User: The target is DNA sulfur modification protein DndE from Aquificae: MKFNRIILDKKISQKLFILKGRTGLTPNILCRFGLILSLKDPTVPDPKWYKQDGQELMRHVLLGDLDTILICLFKQRAYRDGVNLKDEKLLLELFRAHINRGAELLYNRIKNLSSIKELIDL

The starting antibody Fv, numbered sequentially along its heavy (HC) and light (LC) chains, is: VH: EVKLVESGGDLVKPGGSLKLSCAASGFTFEDYFMSWVRQTPDKRLEWVATINQDGSEKYYPDSVKGRFTISRDNAKNTLYLQIDSLKSEDTAIYFCARQYLVPAMDYWGQGTSVTVSS VL: DIVMTQSPATLSVTPGDRVSLSCRASQTIGRQLHWYQQKSHESPRLLIKFADRLESGIPSRFSGSGSGSDFTLSINSVEPEDVGVYYCQNYIYGRLTFGGGTKLEIK

Advisor: Every structure and binding outcome here comes from computation rather than experiment.

User: The first design puts asparagine in place of LC Phe50, which rests on target Asp46 and Pro47, and histidine in place of LC Tyr91, which grazes target Arg80 and Asp81. Should we expect improvement?

Advisor: No, expect a steep decline, so the start remains our reference, the best design so far. No reliable binding pose emerges. Losing the phenyl ring against target Pro47 may be responsible, but either edit could contribute.

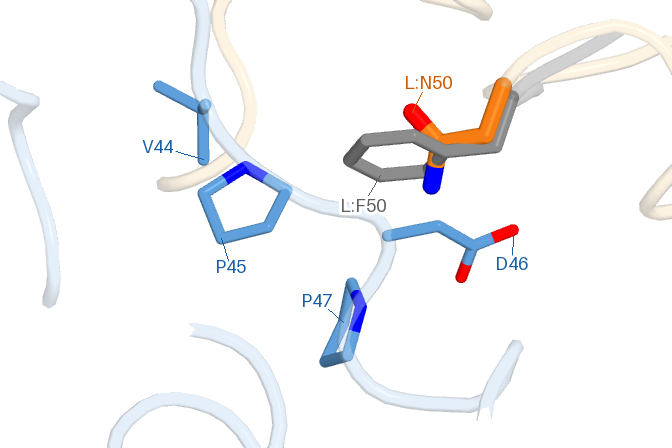
Asparagine (orange) in place of LC Phe50 (gray), overlaid on the earlier pose beside target Val44 to Pro47 (blue). Here and below, any dashes link polar atoms that lie close in one sampled model; only those that persist from model to model count as bonds in the text.

User: Next is phenylalanine in place of HC Gln53, which contacts target Tyr79, and asparagine in place of HC Gln99, which has no lasting contact. Does the modelled complex tighten or loosen?

Advisor: It tightens in the model, making this the reference. HC Phe53 covers target Tyr79, Gly82, Val83 and Asn84, while LC Tyr91 gains target Val44. HC Asn99 still has no steady partner, so the broad ring is the likelier, though unproven, cause.

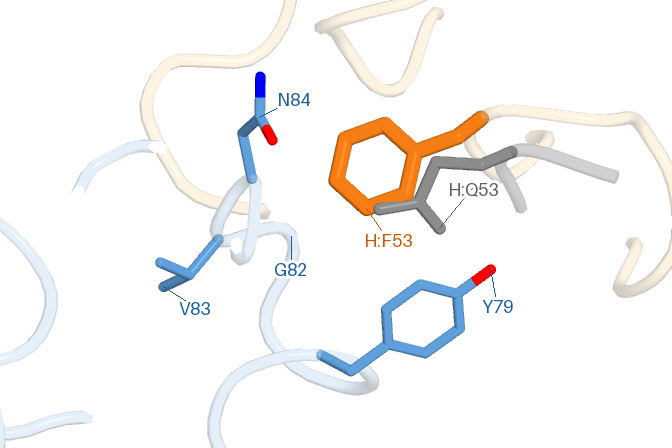
Phenylalanine in place of HC Gln53, with target Tyr79, Gly82, Val83 and Asn84.

User: Take serine in place of LC Asp52, which brushes target Trp49, and arginine in place of LC Tyr93, which lies against target Asp41 and Pro42 and hydrogen-bonds to the Lys40 and Asp41 backbone. Should I expect binding to change?

Advisor: Yes, it is predicted to change for the better, and both edits enter the reference. LC Ser52 still brushes target Trp49, and LC Arg93 keeps only target Pro42. Removing a negative charge near target Asp46 may ease repulsion, though the edits are not separated.

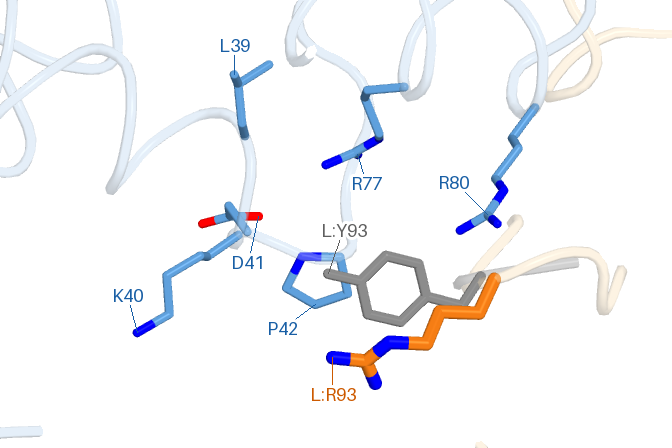
Arginine in place of LC Tyr93, with target Lys40, Asp41, Pro42 and Arg80.

User: With isoleucine in place of HC Leu101, which touches target Pro47, and lysine in place of LC Arg31, which lies on target Trp49, is binding more or less avid?

Advisor: Far less avid, the prediction suggests, and the reference stands. The antibody cannot be placed confidently. Even conservative edits alter shape: isoleucine branches nearer the backbone, and lysine lacks arginine's flat group for stacking on tryptophan. Either might matter.

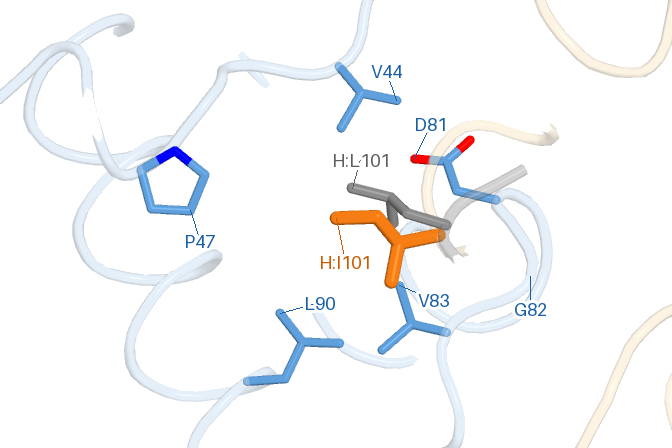
Isoleucine in place of HC Leu101, with target Pro47, Val83 and Leu90.

User: Consider leucine in place of LC Phe50, which spans target Val44 to Pro47, and glutamate in place of LC Arg93, which meets target Pro42. Is affinity left intact?

Advisor: No, predicted affinity drops sharply, and neither edit is kept. With no dependable pose, the cause is uncertain. Leucine may cover this target loop less well than a flat ring, though the charge reversal could contribute.

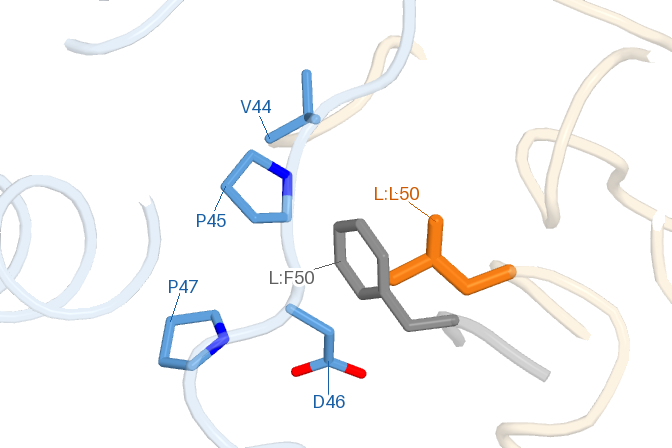
Leucine in place of LC Phe50, with target Val44 to Pro47.

User: Suppose we put tyrosine in place of LC Phe50, on that same loop, and histidine in place of LC Tyr91, at the edge of target Arg80 and Asp81. Should the binder improve?

Advisor: No, expect a large decline, leaving the reference unchanged. Again no convincing complex forms. The added hydroxyl may fit poorly, but both designs carrying LC His91 fare badly, so it could equally be the histidine.

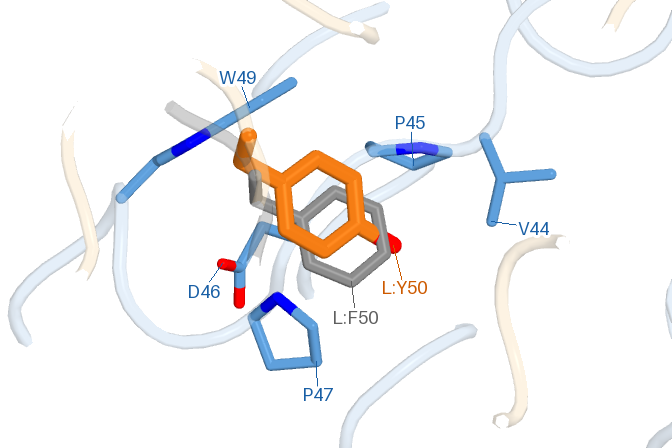
Tyrosine in place of LC Phe50, with target Val44 to Pro47 and Trp49.

User: What about serine in place of HC Thr28, which has no steady partner, and aspartate in place of LC Ser52, which skims target Trp49? Does the model tighten or loosen?

Advisor: The modelled complex loosens greatly, so both are discarded. HC Ser28 also lacks a stable contact, while LC Asp52 sits near target Asp46. Repulsion between the carboxylates is the likeliest explanation, although the HC edit cannot be excluded.

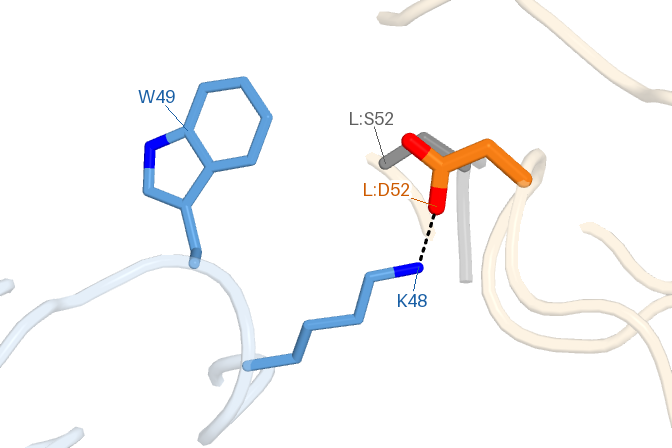
Aspartate in place of LC Ser52, with target Lys48 and Trp49.

User: LC Gln32 leans on target Thr43 and Val44 and hydrogen-bonds to the latter's backbone. Should I expect tryptophan in place of LC Gln32 to leave binding intact or change it?

Advisor: Expect a change much for the worse; the reference holds. No trustworthy pose is found. The bulky indole probably crowds the loop and cannot reproduce the amide's hydrogen bond.

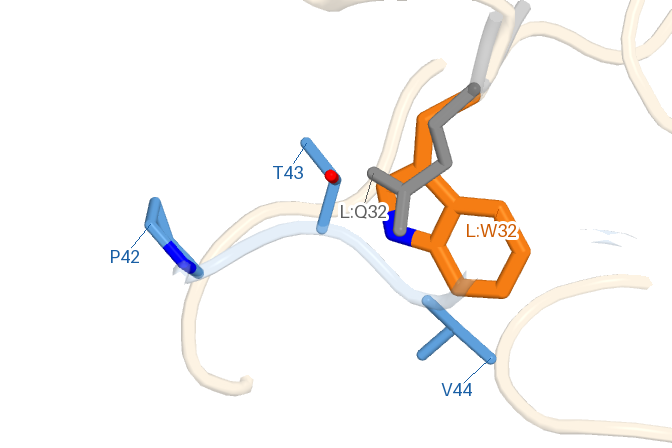
Tryptophan in place of LC Gln32, with target Pro42, Thr43 and Val44.

User: After putting alanine in place of LC Arg31, which rests against target Trp49, does the antibody bind more or less avidly?

Advisor: Much less avidly, by prediction, so arginine stays. LC Ala31 still touches target Trp49, but LC Phe50 loses target Pro47. The long arginine may cover the indole better and help seat neighbouring contacts.

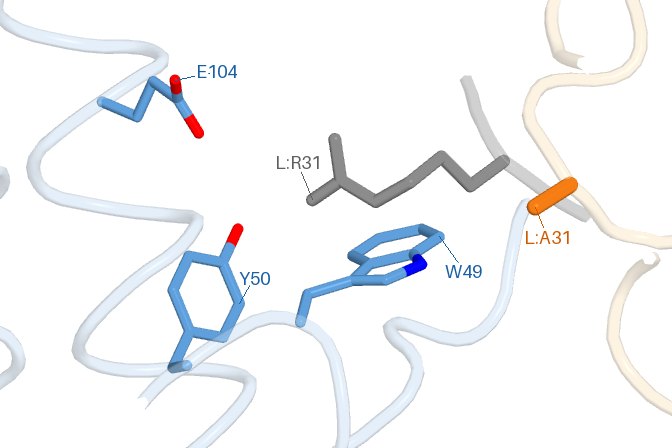
Alanine in place of LC Arg31, with target Trp49, Tyr50 and Glu104.

User: Does isoleucine in place of HC Pro103, which contacts target Val44, leave affinity intact?

Advisor: No, predicted affinity actually rises substantially, and this becomes the reference. HC Ile103 still meets target Val44. HC Leu101 gains target Val83, LC Arg53 hydrogen-bonds to the target Lys48 backbone, and LC Arg93 bonds backbone to backbone with target Pro42. Packing is lost between HC Asp31 and target Asn84, and between LC Gln32 and target Val44. Replacing rigid proline plausibly lets the interface resettle while preserving a hydrophobic contact.

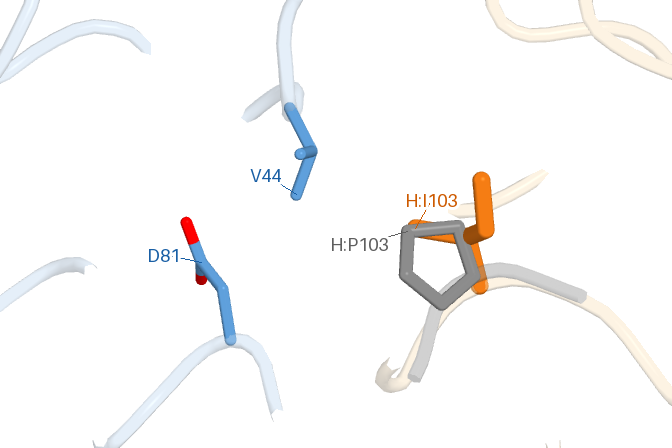
Isoleucine in place of HC Pro103, with target Val44 and Asp81.

User: If we introduce aspartate in place of LC Arg93, which touches target Pro42 and bonds to its backbone, should we expect improvement?

Advisor: No, expect no meaningful change; the reference keeps arginine. LC Asp93 makes the same contacts. A bond between backbones needs no particular side chain, which probably explains why either charge serves.

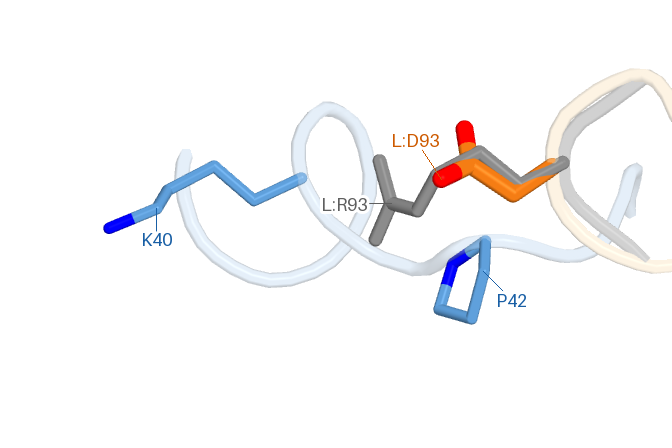
Aspartate in place of LC Arg93, with target Lys40 and Pro42.

User: Now take methionine in place of LC Gln32, which contacts target Thr43 and bonds to the Val44 backbone, and arginine in place of LC Ser52, which grazes target Trp49. Tighter or looser?

Advisor: The computed complex is looser, and neither edit carries forward. LC Met32 touches target Thr43 and Val44 without the hydrogen bond, LC Arg52 settles on target Trp49, and LC Tyr91 loses target Val44. The missing bond may outweigh the added packing, though either edit could be responsible.

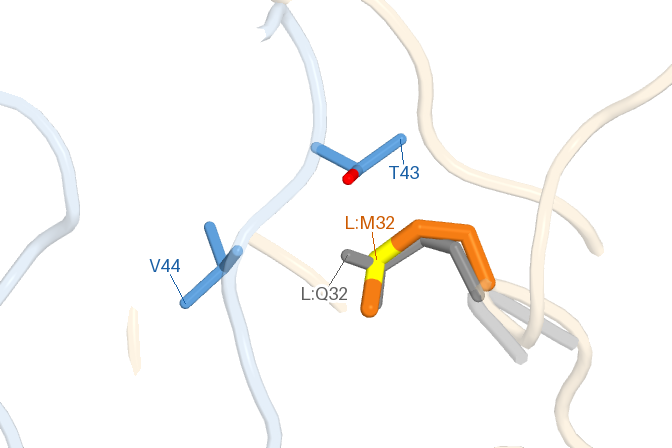
Methionine in place of LC Gln32, with target Thr43 and Val44.

User: Should I expect arginine in place of HC Leu101, which sits against target Val83, to preserve binding or change it?

Advisor: Expect a change for the worse, so leucine stays. HC Arg101 reaches target Gly82 and Val83, but HC Phe53 loses target Asn84, and LC Arg53 loses its bond to the target Lys48 backbone. A long, charged side chain probably suits this largely nonpolar spot poorly.

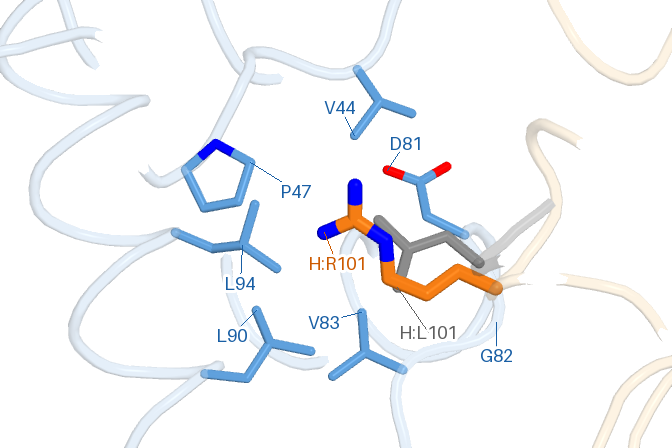
Arginine in place of HC Leu101, with target Pro47, Gly82, Val83 and Leu90.

User: With valine in place of HC Ile103, which lies against target Val44, is binding more or less avid?

Advisor: Apparently neither; predicted binding is about the same, and the reference stands. HC Val103 retains target Val44, and LC Arg53 gains packing against target Asp46. A smaller branched hydrophobe seems sufficient.

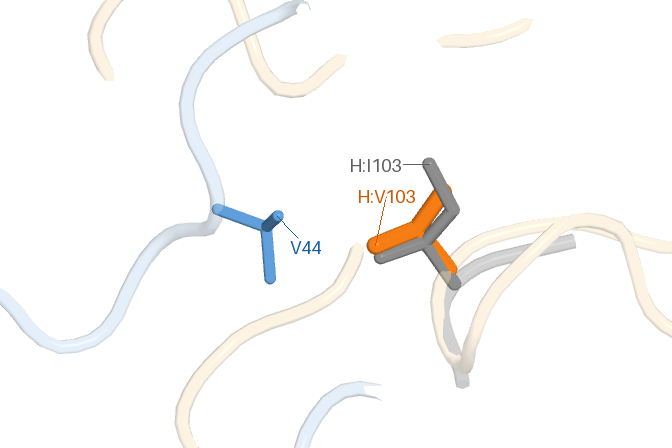
Valine in place of HC Ile103, with target Val44.

User: Consider methionine in place of HC Phe53, which covers target Tyr79 and Gly82 to Asn84, and asparagine in place of LC Gln32, which engages target Thr43 and the Val44 backbone. Is affinity intact?

Advisor: No, computed affinity drops, and both edits are set aside. HC Met53 keeps target Tyr79 and Asn84 but loses Gly82 and Val83. LC Asn32 preserves its contacts and adds a hydrogen bond to target Thr43. That points toward the lost ring without isolating it.

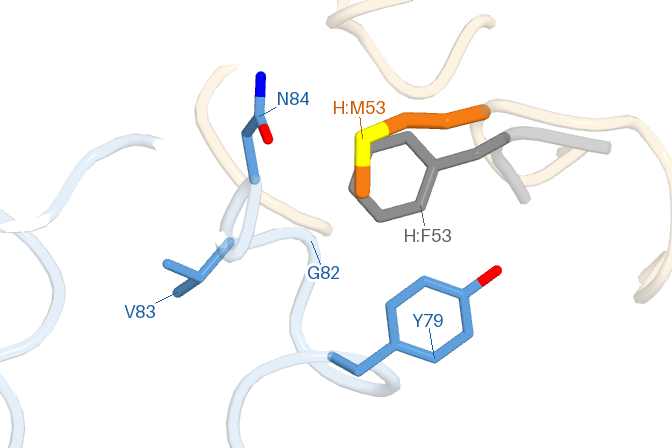
Methionine in place of HC Phe53, with target Tyr79, Gly82, Val83 and Asn84.

User: Which design is best overall, and what does this target want?

Advisor: The best carries HC Phe53, Asn99 and Ile103 with LC Ser52 and Arg93, and is predicted to bind far better than the start: VH: EVKLVESGGDLVKPGGSLKLSCAASGFTFEDYFMSWVRQTPDKRLEWVATINFDGSEKYYPDSVKGRFTISRDNAKNTLYLQIDSLKSEDTAIYFCARNYLVIAMDYWGQGTSVTVSS VL: DIVMTQSPATLSVTPGDRVSLSCRASQTIGRQLHWYQQKSHESPRLLIKFASRLESGIPSRFSGSGSGSDFTLSINSVEPEDVGVYYCQNYIRGRLTFGGGTKLEIK

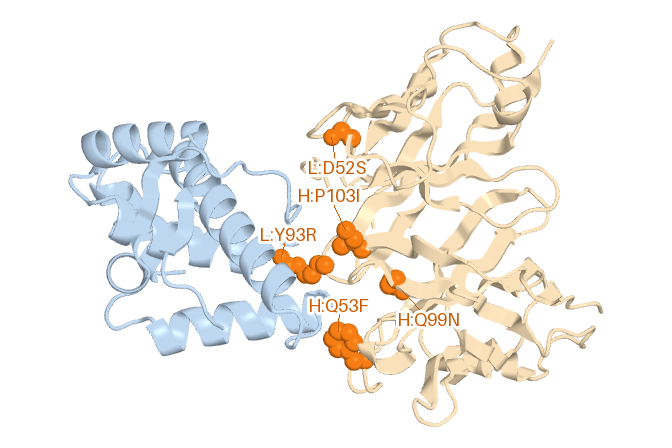
The whole final complex, with the target pale blue, the binder pale orange and side chains differing from the start as orange spheres.

The predictions favor gripping two target stretches. Along Pro42 to Trp49, they favor arginine at LC 31 against target Trp49, an amide at LC 32 bonding to the target Val44 backbone, and isoleucine or valine rather than proline at HC 103. LC Phe50 and Tyr91 look worth keeping, although neither is edited alone. LC Arg53, never varied, forms a salt bridge with target Asp46, while LC 93 accepts arginine or aspartate.

Along target Tyr79 to Asn84, they favor leucine at HC 101 and, apparently, an aromatic ring at HC 53, supported by the unvaried HC Asp31, Phe33 and Val102.

They argue against tryptophan at LC 32, alanine at LC 31, arginine at HC 101 and probably a negative charge at LC 52, where small, neutral serine avoids repelling target Asp46.